Biochemist: What surface does this 64-residue minibinder cover?

Structural biologist: A largely hydrophobic helical patch, bordered by loops bearing tyrosines and lysines, on a bacterial type I restriction modification DNA specificity domain-containing protein. The structures and binding effects all come from computation, not measurement.

Biochemist: The target sequence, possibly a single domain, is: MSEWKKYRLGDVVNLISGGTPKTSIPEYWNGDIPWLSVSDFNNGQKYVYCAEKSITQLGLNKSSTNILKKGQIIISARGTVGVISMLGRDMAFNQSNYGIDAKKEISDNHFLYYLLKNIVPVFLSNSYGAVFNTITKITFDHITINLPPLSEQKAMVVPRIFRTFDFSPSEPVPIP

The starting binder is: MKSLAEEIKERLTDDYDEKIELGDILVNAINTTKDPEEKEELKELAIEVAAAIYANLRRQGFLA

Backbone model:
Amino acid sequence: MSEWKKYRLGDVVNLISGGTPKTSIPEYWNGDIPWLSVSDFNNGQKYVYCAEKSITQLGLNKSSTNILKKGQIIISARGTVGVISMLGRDMAFNQSNYGIDAKKEISDNHFLYYLLKNIVPVFLSNSYGAVFNTITKITFDHITINLPPLSEQKAMVVPRIFRTFDFSPSEPVPIP
Amino acid sequence: MKSLAEEIKERLTDDYDEKIELGDILVNAINTTKDPEEKEELKELAIEVAAAIYANLRRQGFLA
């Protein structure tokens, strides 16, 4: 019997805002820092490793964008809403997305990734997405989740990773 | 360059999050490789990676 506790999503994550360096300043662009938009991670994969556009360190420093770290989560908040991926490397990102990082004492980012993949589509279809068709910082206070203890979260990730792998040699299984 | 299996074995650190990512990479490679011998080698490695994750969790007191 696991002891699941109820939380508001905003109480268990740190939110990270994106931004866009001024496009009229060429020195901000085509550098070594990938700069994500939703088209870079709207492909059904758990991890995003690459972005079409990149910015310079100067572009990063002179804008409101931030670096999402490897292992943190990105969610699209405007336009194509509710697309979720995990960062395979450190990257910046535009203002139409939020970064999400689990508060380490409460939740695990891998567990949270799978949880959000399940609950965000349902939440968006019930009312809040229809009215605004966006995700805002207030949206996170309206999403209620139940979390088991952190140790159970980490253990539950393992079979989810290997569930798509069929150890039976006679049965091909499509990749999800 | 090293094979994927050799690279995974060298990168299998004591860090939980790195092990999880390696497991994700490994499962994707198993599901996409067309070479039956490579597929079987990767499947054997998947058992090792899963065991390493569970051992890490036991060392941290998260599992019996």

Each trial is compared with the incumbent, the best design so far. Can the binder mutation Glu44→Arg be regarded as beneficial?

Structural biologist: Yes, it is predicted to be, and it enters the incumbent. Neither side chain at this helix 3 position holds a steady target contact. The binder's Tyr54 picks up packing against the target's Pro174, but the contacts offer no direct explanation.

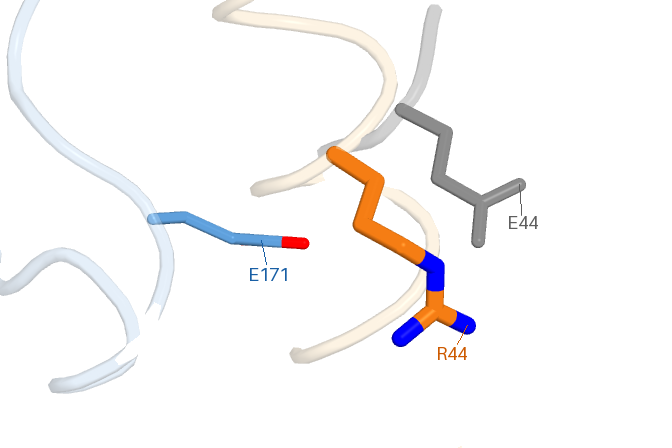
Glu44→Arg near Glu171, with the old side chain gray, the new one orange and target residues blue. The close-ups each come from a single predicted structure, whose polar contacts are dashed; some don't hold up in repeat predictions, and the text doesn't count them.

Biochemist: Is Tyr54→Thr harmful or helpful?

Structural biologist: Harmful, the prediction suggests. From helix 3, the tyrosine lies against the target's Val158, Pro174, Ile175 and Pro176, whereas threonine only grazes Pro174. It is probably too short to cover that hydrophobic surface.

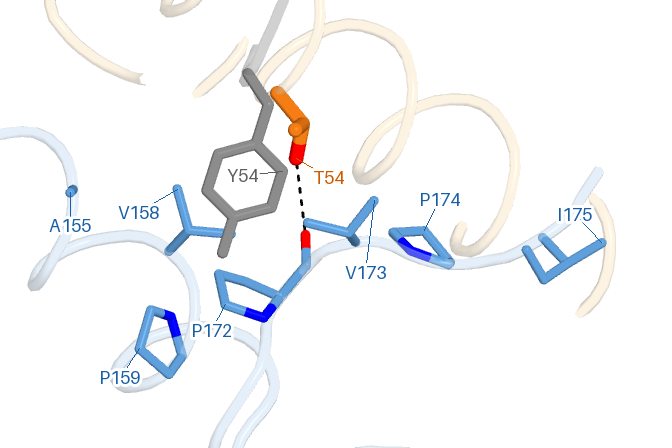
Tyr54→Thr with the target's Val158, Pro174 and Ile175.

Biochemist: Can you tell me whether Glu18→Lys damages the interface?

Structural biologist: Yes, predicted binding suffers. Glu18, on helix 2, forms a salt bridge with the target's Lys70, while lysine finds no lasting partner. Reversing the charge presumably trades attraction for repulsion.

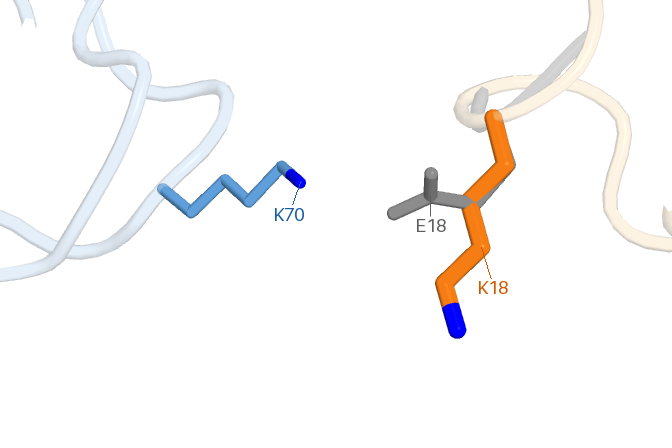
Glu18→Lys with the target's Lys70.

Biochemist: Does Asp24→Ile cost us anything?

Structural biologist: Yes, some computed binding is lost. Both side chains rest against the target's Lys46, Tyr47 and Ile161 from helix 2, but only aspartate makes a salt bridge to Lys46 and a hydrogen bond to Tyr47. The binder's Tyr54 also loses Pro174. Packing alone seems unable to replace those polar bonds.

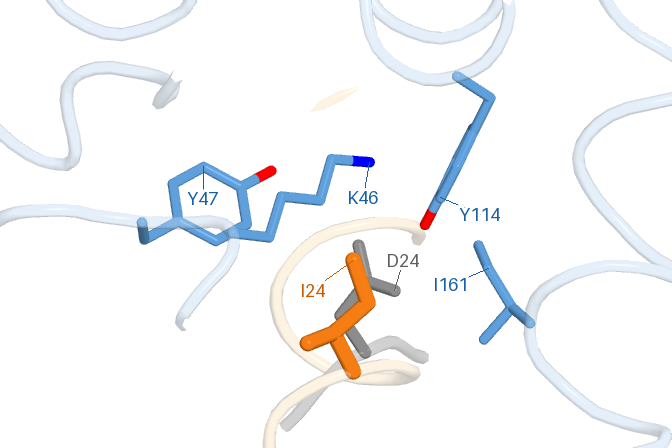
Asp24→Ile with the target's Lys46, Tyr47 and Ile161.

Biochemist: Would Glu21→Gln count as beneficial?

Structural biologist: No, it is predicted to be strongly detrimental. At this helix 2 position, glutamine keeps the packing against the target's Tyr47 and the hydrogen bond to Tyr49, but loses the salt bridge to Lys70. The two side chains are nearly the same shape, which points to the charge as what matters.

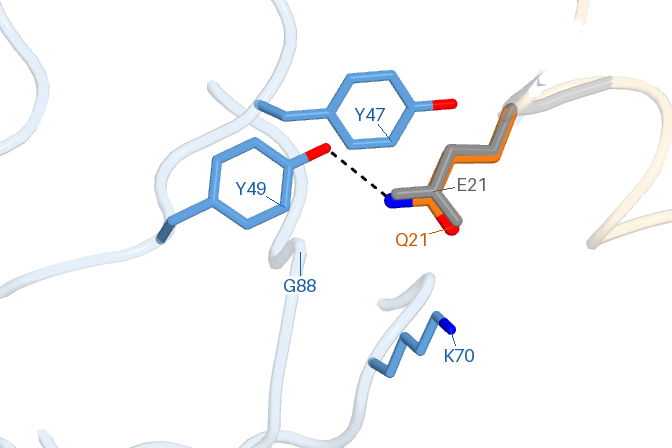
Glu21→Gln with the target's Tyr47, Tyr49 and Lys70.

Biochemist: Does Glu40→Lys hurt or help?

Structural biologist: Neither, apparently; it is modelled as about level with the incumbent, which stays. Glu40, on helix 3, sits near the target's like-charged Glu171, and lysine makes no steady contact. Any repulsion relieved there seems minor.

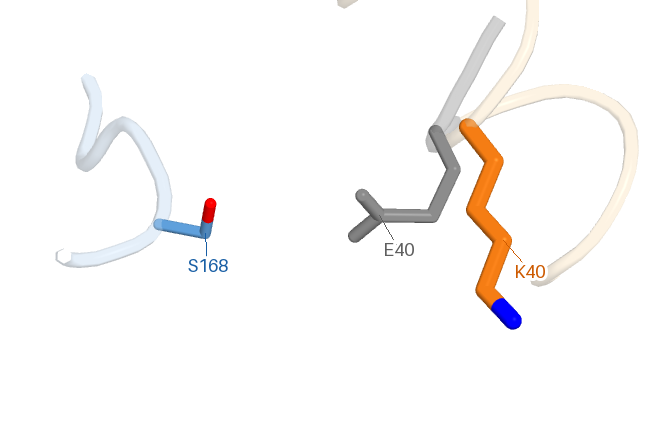
Glu40→Lys near the target's Ser168.

Biochemist: Would you say Ala50→Thr damages the interface?

Structural biologist: Yes, binding is expected to suffer. This helix 3 alanine nestles against the target's Phe162 and Pro174, whereas threonine only brushes Val158 and Phe162. The binder's Ile53 also loses Val158, and Tyr54 loses Pro174. Branching so near the backbone may disturb how the helix sits.

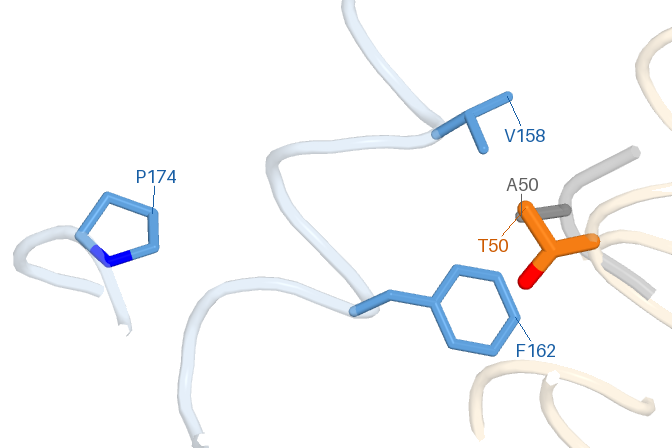
Ala50→Thr with the target's Val158, Phe162 and Pro174.

Biochemist: Is there any cost to Ile47→Met/Ala50→Arg?

Structural biologist: No, the pair gains predicted binding and joins Arg44 in the incumbent. On helix 3, Ile47 only skims the target's Phe167 and Pro174, and methionine has no steady contact. Arg50 keeps alanine's contact with Phe162, though not with Pro174. The binder's Ile53 gains Phe162, while Tyr54 loses Pro174 and Pro176. Arginine's flexible stem may suit the aromatic surface, but neither mutation can be credited alone.

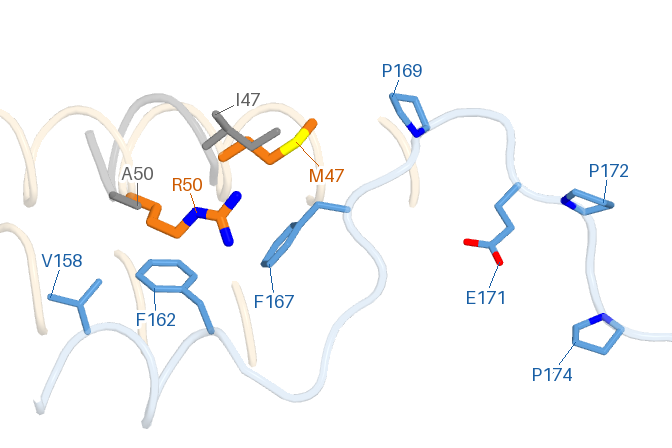
Ile47→Met/Ala50→Arg with the target's Val158, Phe162, Phe167 and Pro174.

Biochemist: Can we regard Asp35→Ser as beneficial?

Structural biologist: No, it is computed to be inconsequential, so Asp35 stays. Neither residue engages the target from this binder loop, which probably explains the indifference.

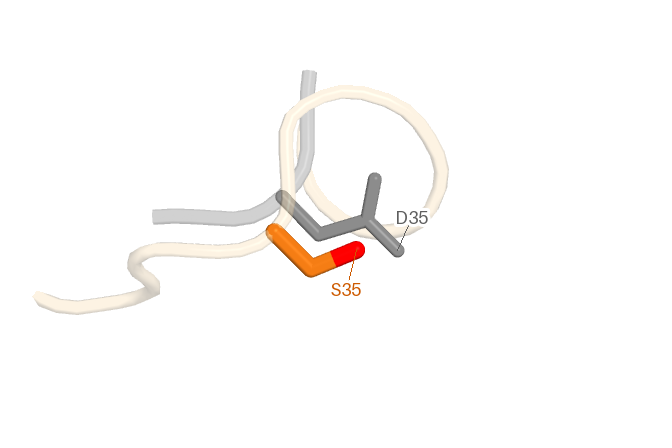
Asp35→Ser, with no target residue close enough to be drawn.

Biochemist: Is Val27→Phe/Lys43→Arg helpful or harmful?

Structural biologist: Very harmful, by the prediction. Val27, on helix 2, sits against the target's Phe162, but phenylalanine meets Thr164 and Phe165 instead. On helix 3, Lys43 has no steady contact in the incumbent, arginine just grazes the target's Phe167, and Val49 gains Phe162. The ring may be too bulky for valine's place, though the two effects cannot be separated.

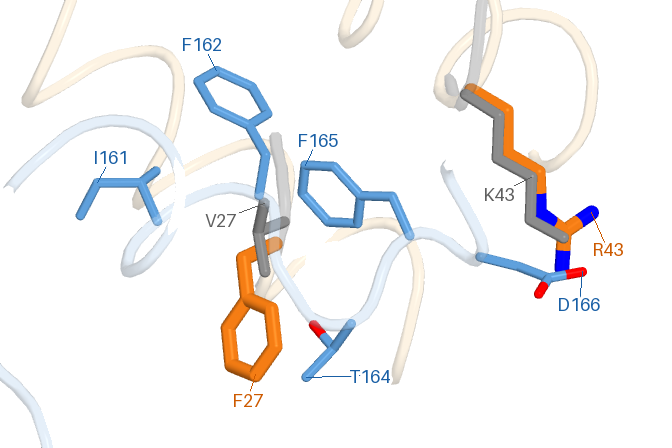
Val27→Phe/Lys43→Arg with the target's Phe162, Thr164 and Phe165.

Biochemist: Can you say whether Tyr16→His/Val27→Lys damages the interface?

Structural biologist: Yes, predicted binding suffers badly. The variant cannot be placed reliably on the target, so its contacts are unknown. In the incumbent, Tyr16 on helix 2 leans on the target's Lys154 and hydrogen-bonds to its backbone, while Val27 meets Phe162. Histidine may fall short of that bond, and lysine brings charge to a hydrophobic spot; either or both could be responsible.

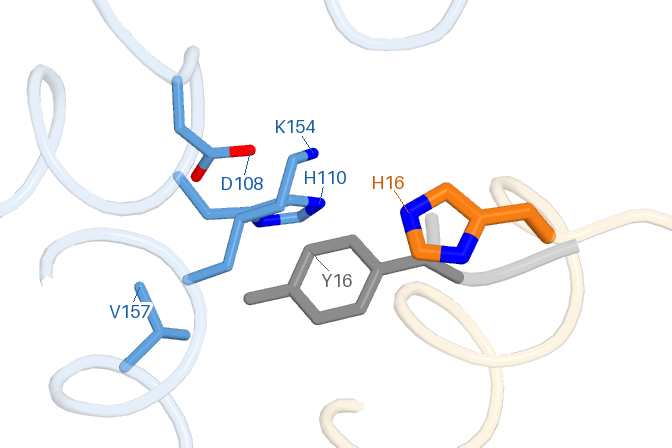
Tyr16→His, with the variant laid onto the earlier design's pose, near the target's His110, Lys154 and Val157.

Biochemist: Do we lose anything with Ile30→Val?

Structural biologist: No, modelled binding holds, and the incumbent keeps Ile30. Both residues reach the target's Phe165 from helix 2, so the extra carbon seems dispensable.

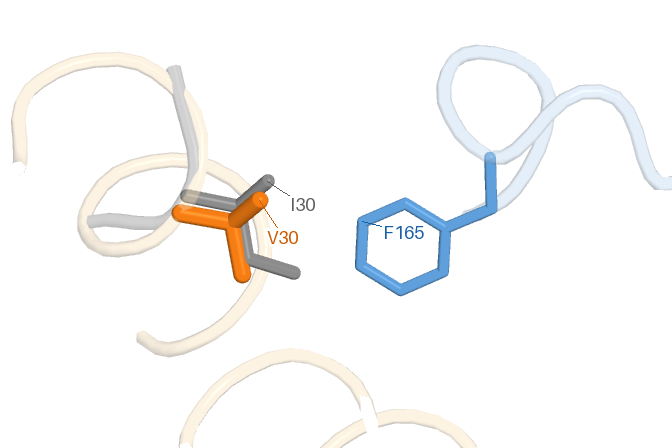
Ile30→Val with the target's Phe165.

Biochemist: Is Asp17→Leu beneficial for engaging the target?

Structural biologist: No, it is predicted to be highly detrimental. Asp17, on helix 2, lies near the target's like-charged Asp108, and leucine removes that pairing but scarcely reaches His110. The binder's Tyr16 loses both its packing and its backbone hydrogen bond with Lys154, and Ile20 loses Val157, although Phe62 gains Leu150. This end of the helix seems to shift, so removing an apparent repulsion can disturb the neighbors.

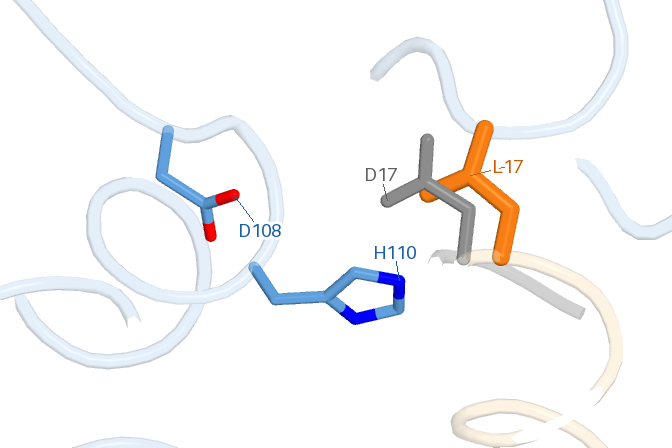
Asp17→Leu with the target's Asp108 and His110.

Biochemist: Does Tyr16→Phe do harm or good?

Structural biologist: Harm, according to the model. The ring still rests on the target's Lys154, but without the hydroxyl it cannot hydrogen-bond to that residue's backbone. The bond therefore appears to contribute.

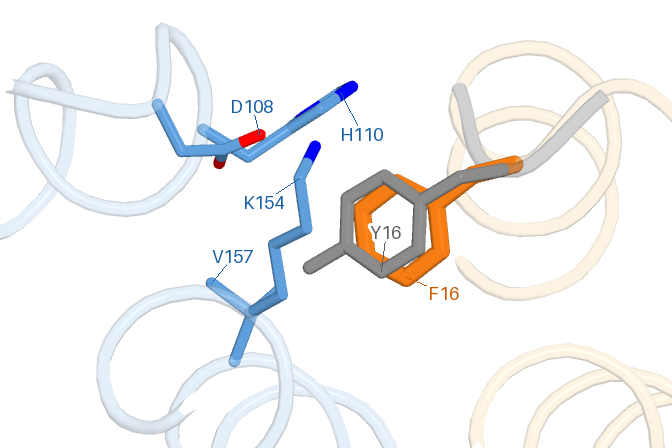
Tyr16→Phe with the target's His110, Lys154 and Val157.

Biochemist: Would Arg50→Phe damage the interface?

Structural biologist: Yes, computed binding weakens. Phenylalanine keeps arginine's contact with the target's Phe162 and adds Val158, so the contacts do not explain the loss. Like threonine earlier, a rigid ring may adapt poorly here compared with a flexible, unbranched stem.

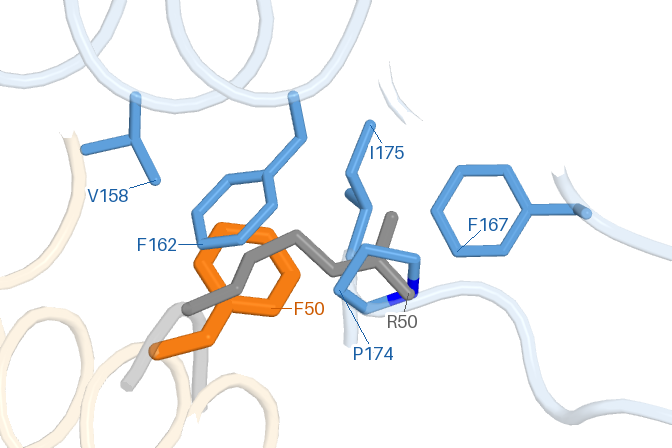
Arg50→Phe with the target's Val158 and Phe162.

Biochemist: Does Lys19→Leu cost us any binding?

Structural biologist: No, it gains predicted binding and enters the incumbent. Neither side chain at this helix 2 position touches the target steadily. Leucine might stabilize the binder's own fold, but the contacts leave the gain unexplained.

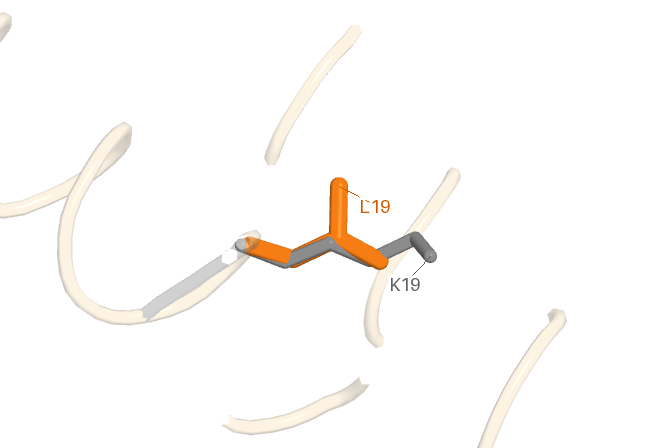
Lys19→Leu, with no target residue close enough to be drawn.

Biochemist: Which design is best overall?

Structural biologist: The one carrying Lys19→Leu/Glu44→Arg/Ile47→Met/Ala50→Arg. It is predicted to bind far better than the start, with a confidently modelled interface.

Its sequence is: MKSLAEEIKERLTDDYDELIELGDILVNAINTTKDPEEKEELKRLAMEVRAAIYANLRRQGFLA

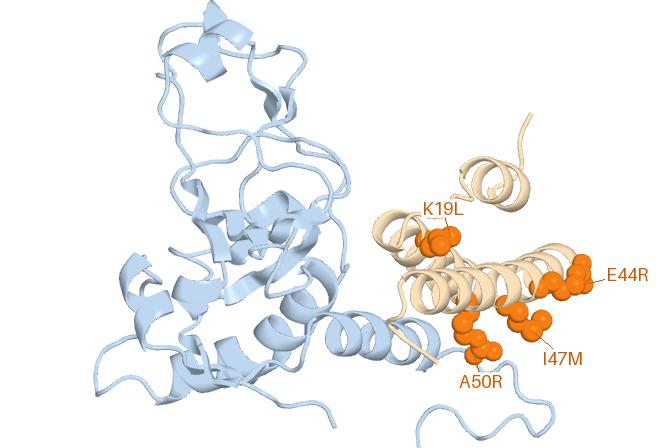
The final complex, with the target pale blue, the binder pale orange and side chains that differ from the start as orange spheres.

Biochemist: So what does this target want from a binder?

Structural biologist: Along helix 2, the predictions favor acidic side chains facing the target's lysines: Glu18 and especially Glu21 for Lys70, and Asp24 for Lys46 and Tyr47. They also favor tyrosine at 16, whose hydroxyl reaches the backbone of the target's Lys154, and keeping Asp17 beside it.

The hydrophobic patch calls for well-fitted packing. The binder's Ile20 covers His110, Val157 and Ile161; Val27, Arg50 and Ile53 gather on Phe162; Tyr54 covers Val158; and Leu57 and Phe62 flank Lys154. Isoleucine or valine at 30 serves for Phe165. Leu19, Arg44 and Met47, the last tried only with Arg50, belong to the favored design without steady target contacts.

The predictions argue against neutralizing or reversing those helix 2 acids, removing Tyr16's hydroxyl, shrinking Tyr54, or putting threonine or phenylalanine at 50. Bulk or charge at 27 also looks risky, though each is seen only alongside another mutation.